Substitutions in an antibody against a bacterial TIR domain

A tryptophan on one of the target's helices sits amid charged side chains, including a run of acidic residues. This site belongs to a TIR domain-containing protein from Actinomycetes, and the binder is an antibody Fv. All structures and outcomes here are computed, and none comes from an experiment.

Target sequence: EPYNSGWKDKVRTRIRRSDGVIVLVSKNSLTSDGQQWEVQCAREEDKPIQGIWAYRDDRTTLPGVSTVAWNDANIAGFIDSL

Starting antibody: VH: QVQLQQSGADLVRPGASVKLSCTASGFTITDVNIHWVKQRPEQGLEWIGRINPDNGKIKYAPKFQDKATLTADTSSNTAYLQLSSLTSEDTAVYYCGRLSPSPSWGQGTTLTVSS VL: DIVMTQSQKLMSTSVGDRVSITCKASQIVYNSVAWYQQKPGQSPKPLIYLASKRHTGVPDRFTGSGSGTDFTLTINNVQSDDLADYFCLQTYSWPYTFGAGTKLELK

Backbone model:
């Protein structure tokens, strides 16, 4: 469907303009078409990607994405590495 | 309508160079990466590389790093594949494409390298 | 380079059958696999991206599955229009690499 690809194009455009991508990770990420597309776009656009766990008690592993706890030091560390 | 129009078939001599073109319509090439693929009947599909026309960054497959040069001209909305030092191994159909999310492939350009 | 192996070069089938075409990566590629269909004299036609997601306009009898290194394209209720070559492509890491293809023909 045309407008299904429209949102994917918008995601790609946003990622192309960025220096890196942060993904909020939870158990819902494993079935999220949007987050899976963001990860693939970041890879295709050669952008650094950092997972951040959205919830304290959910340490879901998103395949191919290094994920760290949500705190100021981790987020600042990623931003500084860009 | 998203479309990639490739240059016509070409017949060239060994040792020469050729520049194949790929012109986009329905989108601006700076919005996507343009990929190039080589196809020979017995060798299947080989990914040559891709260019990001917005920033000029290129990824080449190692096999093509000394054979292919990818460029883009944003004013003409056209990507180019230049092949140098042509041999019979370069005889193939060459496709340009945007792979996702709305994949579109050109119609292919047949290159024949003949003595 | 990641090698994508399609061990089935030729598969014979009948209209109405269910066919599974396999592709194995030499390294983990997670879900970054696409499937393409190609008929003689035509450009490759995209079917599946991210291992299991159908592109717009692709019939739902085409399903992709797998993750990691083992991937499958399944065609349910094969139609005569489905007779073609099928290629997997990994898009996880540079350089991108294709499988050698599987030709699907009628018995």
């Amino acid at each position: 469907e045309p407008y299904n690809s429209g949102w994917k194009d918008k995601v790609r455009t946003r990622i192309r303009r960025s220096d890196g991508v942060i993904v909020l990770v939870s158990k819902n990420s494993l079935t999220s078409d949007g987050q899976q597309w963001e990860v693939q776009c970041a890879r295709e656009e050669d952008k650094p990607i950092q997972g951040i766990w959205a919830y304290r008690d959910d340490r879901t592993t998103l395949p191919g994405v290094s994920t760290v706890a949500w705190n100021d030091a981790n987020i600042a560390g990623f931003i500084d590495s860009l | 309508q998203v479309q990639l129009q490739q240059s016509g078939a070409d017949l060239v001599r060994p040792g020469a160079s050729v520049k194949l073109s790929c012109t986009a319509s329905g989108f601006t090439i700076t919005d996507v990466n343009i990929h190039w693929v080589k196809q020979r009947p017995e060798q299947g599909l080989e990914w040559i590389g891709r260019i990001n026309p917005d920033n000029g960054k290129i990824k080449y497959a190692p096999k093509f790093q000394d054979k292919a040069t990818l460029t883009a001209d944003t004013s003409s909305n056209t990507a180019y594949l230049q092949l140098s030092s042509l041999t019979s191994e370069d005889t193939a159909v060459y496709y340009c494409g945007r792979l996702s999310p709305s994949p579109s492939w050109g119609q292919g350009t047949t290159l024949t390298v003949s003595s | 380079d990641i090698v994508m192996t399609q061990s089935q070069k030729l598969m014979s089938t009948s209209v109405g059958d269910r066919v599974s075409i396999t592709c194995k990566a030499s390294q983990i590629v997670y879900n970054s696999v696409a499937w393409y269909q190609q008929k003689p004299g035509q450009s490759p036609k995209p079917l599946i991206y991210l291992a299991s997601k159908r592109h717009t306009g692709v019939p739902d009898r085409f399903t992709g599955s797998g993750s990691g290194t083992d991937f499958t394209l399944t065609i349910n209720n094969v139609q005569s229009d489905d007779l073609a070559d099928y290629f997997c492509l990994q898009t996880y890491s540079w350089p991108y690499t294709f499988g050698a293809g599987t030709k699907l023909e009628l018995k």

Residues marked HC or LC belong to the antibody's heavy or light chain, each numbered sequentially, and all others belong to the target. Each variant is built on and compared with the current lead, initially the starting antibody.

1. Imagine a variant that differs only by HC Asp54→Glu. How would its affinity compare? Result: Predicted affinity is comparable, and the lead stays. In CDR-H2, aspartate only grazes Arg16, while the longer glutamate forms a salt bridge with it. The bridge from HC Arg98 to Asp9 disappears, however, which may cancel the gain.

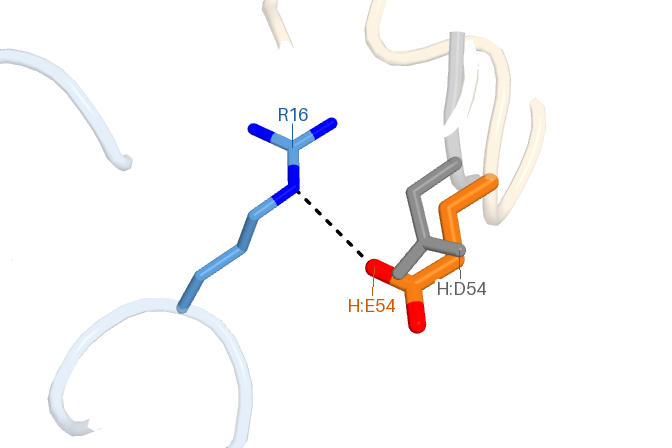
HC Asp54→Glu beside Arg16, with the old side chain gray, the new one orange and target residues blue. These views use one predicted model apiece and draw its polar contacts as dashes; only those that persist from model to model count as bonds in the text.

2. Does HC Thr30→Ser/LC Thr91→Ser make a better binder? Result: No, it is predicted to be no different, so neither is kept. HC Ser30 in CDR-H1 retains the backbone hydrogen bond to Arg16, and LC Ser91 in CDR-L3 retains the bonds to Gln40. These need no threonine methyl group, which probably explains the tolerance.

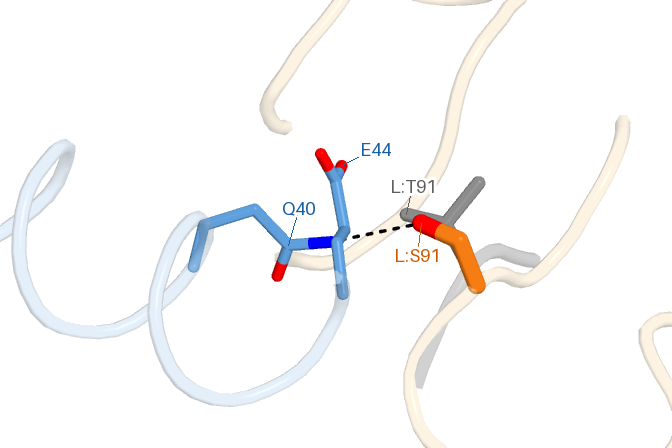
LC Thr91→Ser with Gln40 and Glu44.

3. Good or bad for binding: HC Pro53→Lys? Result: Bad, in the prediction, and it is dropped. The CDR-H2 proline brushes Arg16, whereas lysine finds no lasting partner, and HC Val32 loses its backbone bond to Arg16. Proline may brace this loop, and another positive charge probably suits the nearby arginine poorly.

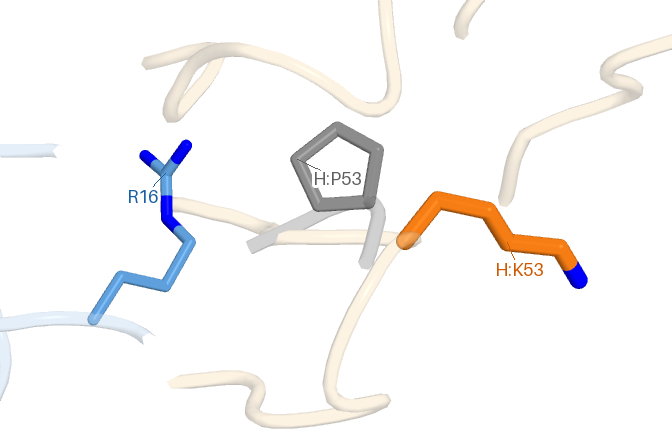
HC Pro53→Lys near Arg16.

4. Does HC Ser102→Thr leave affinity intact? Result: Yes, computed affinity is intact, and the lead is unchanged. This CDR-H3 position gives up its hydrogen bond to Ser5, while HC Ser100 gains one to Arg12, perhaps an even trade.

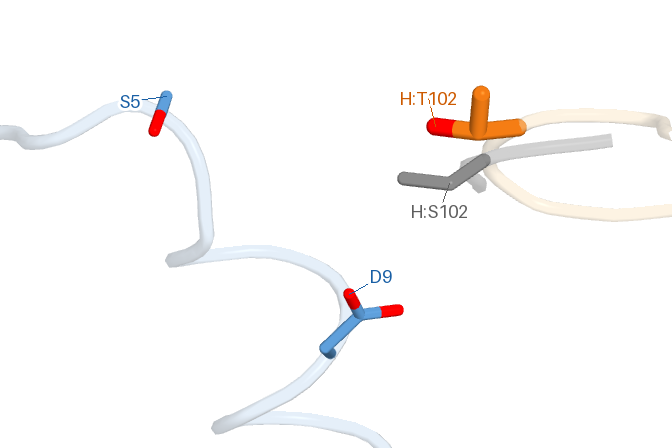
HC Ser102→Thr with Ser5 and Asp9.

5. Would you expect HC Arg50→Gln to loosen the hold on the target? Result: No, the modelled hold tightens, and this variant becomes the lead. The CDR-H2 arginine bonds to the backbone of Glu44, which glutamine hardly reaches. Yet HC Lys57 gains a salt bridge to Asp46, and LC Trp94 settles against that same residue. Removing a positive charge beside an acidic patch looks costly, but the smaller side chain may let its neighbours fit better.

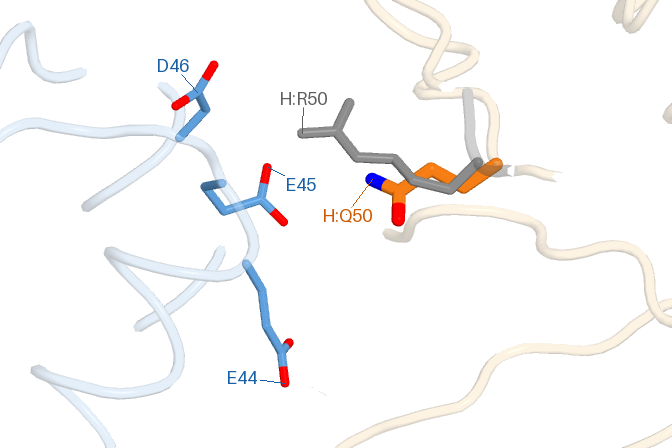
HC Arg50→Gln with Glu44, Glu45 and Asp46.

6. Does HC Ser100→Ile/HC Ser102→Thr strengthen or weaken the complex? Result: It greatly weakens the predicted complex and is discarded. HC Ile100 lies against Trp37, Gln40 and Glu44 but lacks serine's hydroxyl for bonding to Glu44. HC Thr102 exchanges Ser5 for Tyr3, and light-chain hydrogen bonds to Gln40 and Lys8 vanish. Since the threonine alone was tolerated in an earlier lead, the likelier cause is a branched, nonpolar isoleucine among polar partners.

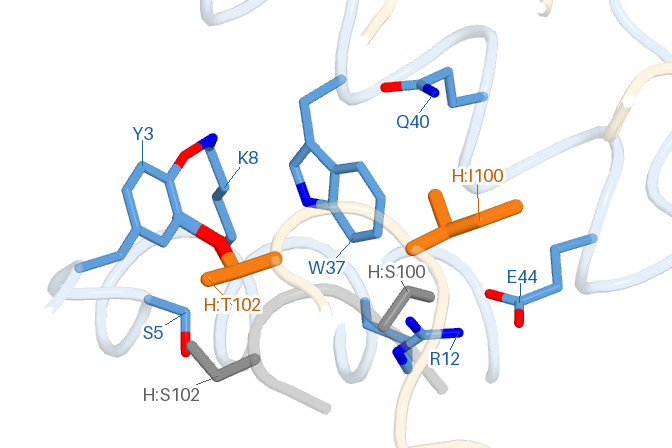
HC Ser100→Ile/HC Ser102→Thr with Tyr3, Ser5, Trp37, Gln40 and Glu44.

7. Imagine the current lead with HC Gln50→Arg/HC Ser102→Ile. How would its affinity compare? Result: Predicted affinity is lower, so the lead stands. Arginine regains the Glu44 backbone, while HC Lys57 and LC Trp94 let go of Asp46. Isoleucine replaces the Ser5 hydrogen bond with packing against Ser5 and Asp9. Undoing the earlier gain could explain the decline, leaving isoleucine's own effect unknown.

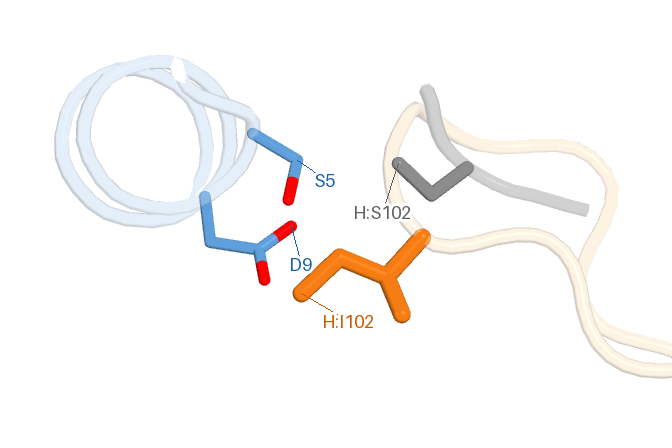
HC Ser102→Ile with Ser5 and Asp9.

8. Does LC Arg54→Asn/LC Thr56→Arg make a better binder? Result: No, the prediction is about the same, and neither is adopted. In CDR-L2, LC position 54 makes no stable target contact either way. LC position 56 trades packing and a hydrogen bond at Glu1 for packing against Tyr3, suggesting an accommodating edge of the interface.

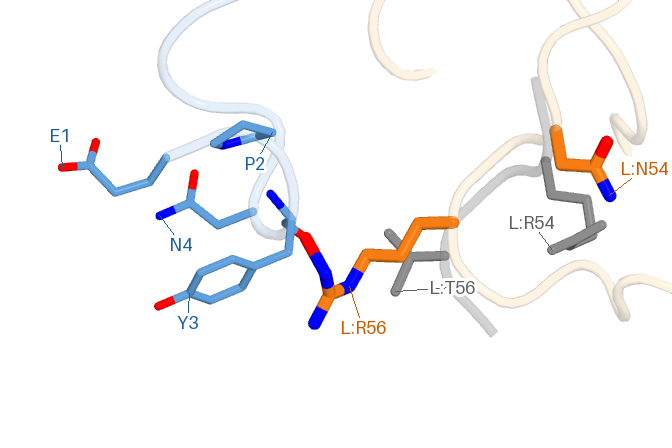
LC Arg54→Asn/LC Thr56→Arg beside Glu1, Pro2, Tyr3 and Asn4.

9. Good or bad for binding: HC Asn33→Arg/LC Tyr30→Met? Result: Very bad, as modelled, and the pair is rejected. In the lead, HC Asn33 in CDR-H1 hydrogen-bonds to Arg16 and Glu45, and LC Tyr30 in CDR-L1 rests on Pro63 and Gly64. The variant cannot be placed reliably on the target, so its contacts are unknown. Arginine might crowd and repel Arg16, but the loss of the tyrosine ring could also matter.

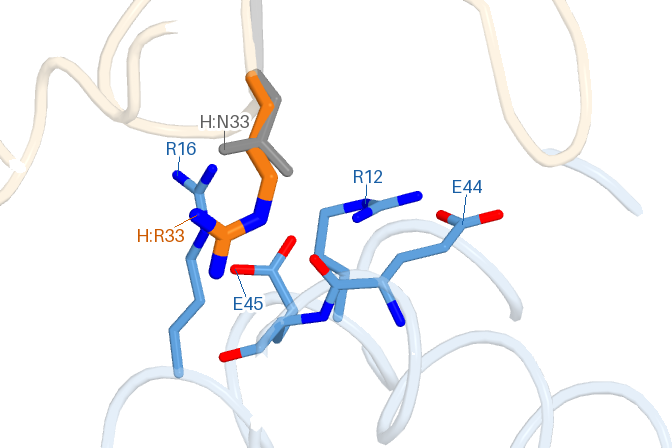
HC Asn33→Arg, laid onto the earlier design's pose, with Arg12, Arg16, Glu44 and Glu45.

10. Does HC Val32→Leu leave affinity intact? Result: No, predicted affinity drops, and valine stays. Its backbone hydrogen bond to Arg16 gives way to glancing contact with Arg12 and Arg16, and HC Ser100 loses its backbone bond to Arg12. The larger side chain plausibly shifts CDR-H1, showing how a side chain can matter even when the backbone makes the contact.

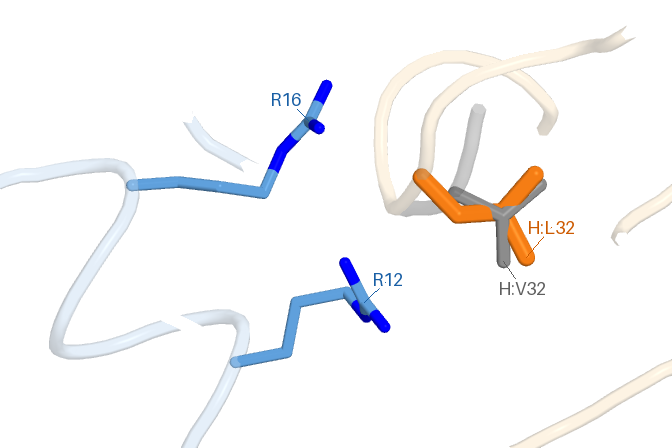
HC Val32→Leu with Arg12 and Arg16.

11. Would you expect HC Pro101→Leu to loosen the hold? Result: No, the computed hold is essentially unchanged, and the lead remains. In CDR-H3, proline lies against Lys8 and Trp37, while leucine reaches Trp37, Gln40, Cys41 and Glu44. LC Tyr49 loses Lys8 and HC Ser100 loses its backbone bond to Arg12, possibly offsetting the extra packing.

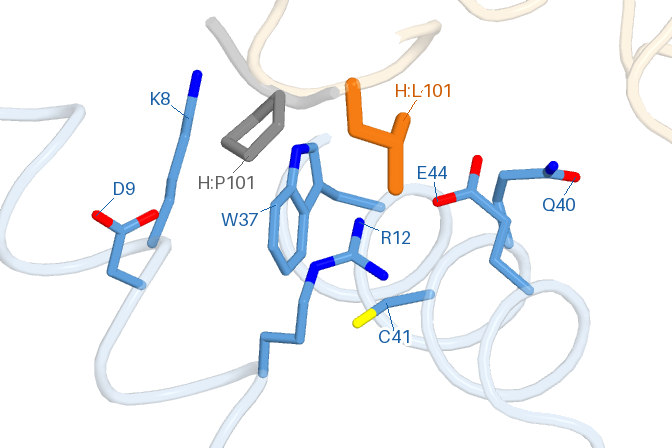
HC Pro101→Leu with Lys8, Trp37, Gln40, Cys41 and Glu44.

12. Does LC Tyr96→Trp strengthen or weaken the complex? Result: It is predicted to do neither and is not carried forward. The larger CDR-L3 ring turns a faint touch on Glu44 into real packing. An aromatic surface may simply gain little from an acidic partner.

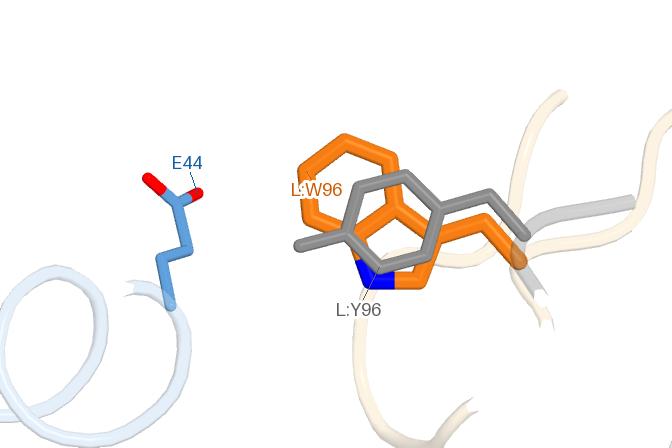
LC Tyr96→Trp beside Glu44.

13. Imagine a variant differing only by HC Pro101→Gly. How would its affinity compare? Result: Predicted affinity is higher, making this the new lead. Proline's packing on Lys8 and Trp37 is replaced by a backbone hydrogen bond to Lys8. HC Ser102 gains a bond to the Ser5 backbone and LC Lys53 packs against Asp33 and Gln36, although HC Lys57 loses Asp46. Glycine probably lets the loop take a shape unavailable to proline or leucine.

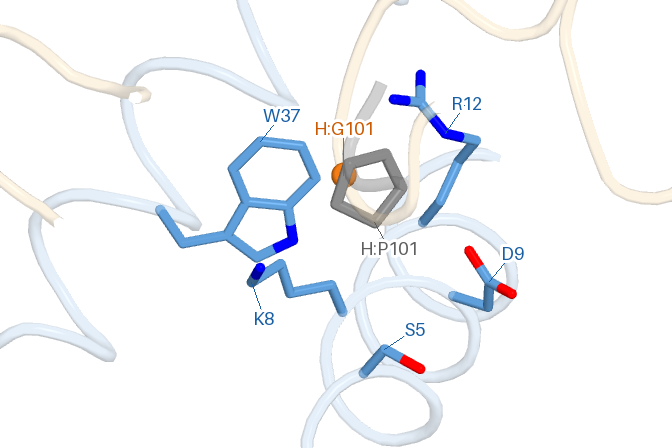
HC Pro101→Gly with Ser5, Lys8 and Trp37.

14. Does HC Asp54→Trp/LC Tyr49→Trp make a better binder? Result: Yes, in the prediction it does, and both enter the lead. HC Trp54 lies against Arg16 and Arg17, where aspartate scarcely made contact. At the LC framework position, tyrosine touches Lys8, while tryptophan spreads over Trp7, Lys8, Asp33 and Trp37. Broad rings generally pair well with arginine, lysine and other aromatics, but the share due to each substitution is unknown.

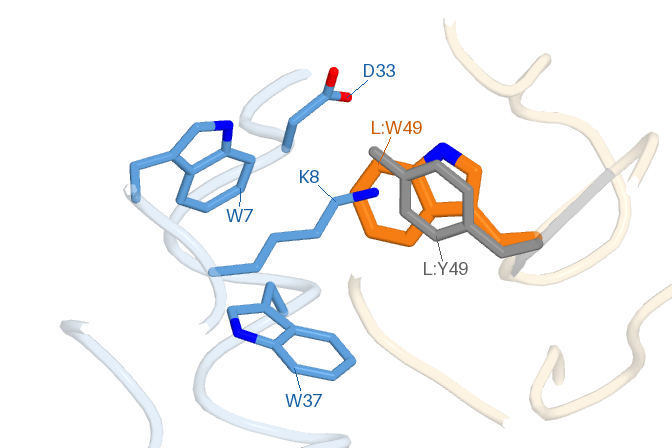
LC Tyr49→Trp with Trp7, Lys8, Asp33 and Trp37.

15. Good or bad for binding: HC Gly101→Leu/LC Trp94→Tyr? Result: Bad for predicted binding, so both are dropped. Leucine gives up the Lys8 bond for a backbone bond to Trp37 and packing from Trp37 to Glu44, while HC Ser102 loses the Ser5 backbone. In CDR-L3, tyrosine swaps packing on Glu44 and Asp46 for a bond to the Glu44 backbone. Leucine only matched proline earlier, so losing glycine may suffice, though tyrosine could contribute.

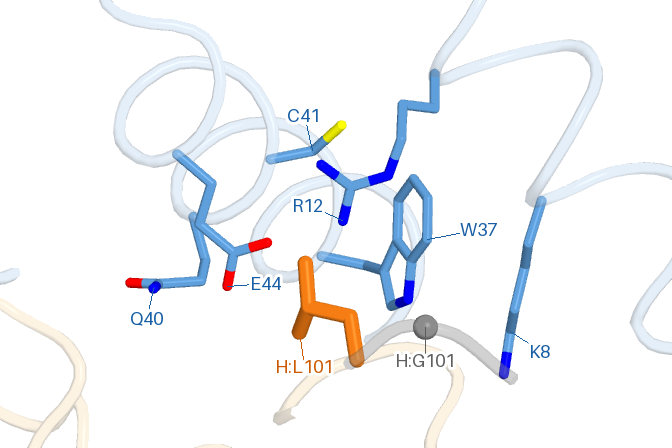
HC Gly101→Leu with Lys8, Trp37, Gln40, Cys41 and Glu44.

16. Does HC Ser100→Ile/HC Gly101→Leu leave affinity intact? Result: No, predicted affinity falls steeply, and the lead is retained. Hydrogen bonds from these positions to Arg12, Glu44 and Lys8 give way to packing around Trp37, Gln40 and Cys41. HC Arg98 loses its salt bridge to Asp9, and the similarly charged HC Asp31 approaches that aspartate. Together, the bulky residues appear to disrupt the loop's polar fit.

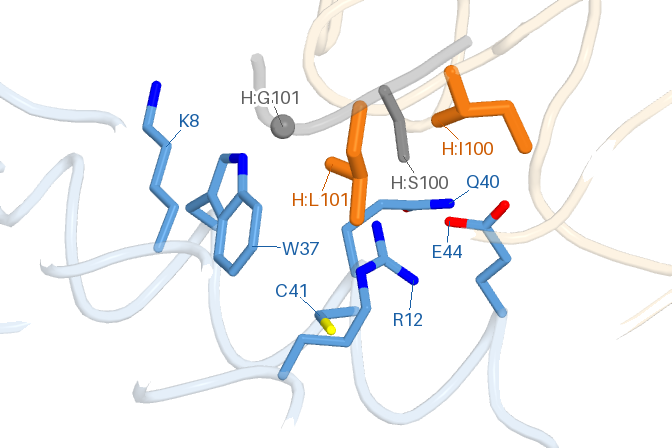
HC Ser100→Ile/HC Gly101→Leu with Lys8, Arg12, Trp37, Gln40 and Glu44.

The best design overall is variant 14, carrying HC Arg50→Gln/HC Asp54→Trp/HC Pro101→Gly/LC Tyr49→Trp. It is predicted to bind far better than the starting antibody, with a confidently modelled interface.

Final antibody: VH: QVQLQQSGADLVRPGASVKLSCTASGFTITDVNIHWVKQRPEQGLEWIGQINPWNGKIKYAPKFQDKATLTADTSSNTAYLQLSSLTSEDTAVYYCGRLSGSPSWGQGTTLTVSS VL: DIVMTQSQKLMSTSVGDRVSITCKASQIVYNSVAWYQQKPGQSPKPLIWLASKRHTGVPDRFTGSGSGTDFTLTINNVQSDDLADYFCLQTYSWPYTFGAGTKLELK

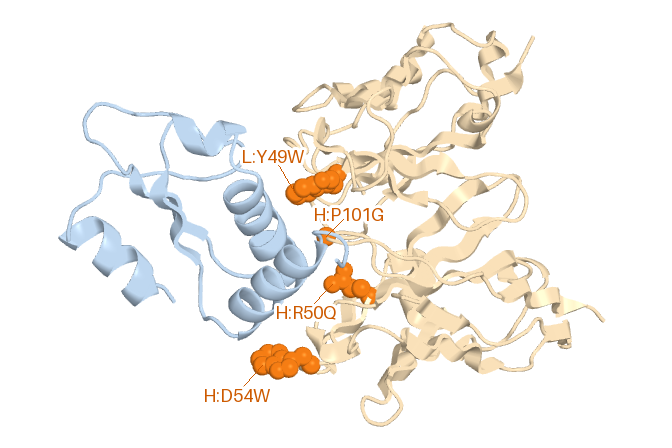
The whole final complex, with the target pale blue, the binder pale orange and side chains that differ from the start as orange spheres.

For this target, the predictions favor a compact, polar CDR-H3: HC Ser100 bonding to Arg12 and Glu44, and HC Gly101 bringing its backbone to Lys8. They favor glutamine over arginine at HC position 50, and tryptophans, tested only together, at HC position 54 against Arg16 and Arg17 and LC position 49 against Trp7, Lys8 and Trp37.

The modelled interface also rests on hydrogen bonds from HC Thr30, HC Val32, HC Asn33 and HC Asn52 to Arg16, and from LC Ser32 and LC Thr91 to Gln40. Salt bridges link HC Arg98 to Asp9, HC Lys59 to Asp46 and LC Lys53 to Asp33, while LC Tyr30, LC Tyr92 and LC Trp94 supply aromatic packing.

The predictions argue against leucine at HC position 32, lysine at HC position 53, and the pairing of HC Arg33 with LC Met30. They also discourage bulky nonpolar residues at HC positions 100 and 101, where extra packing never brings a predicted gain.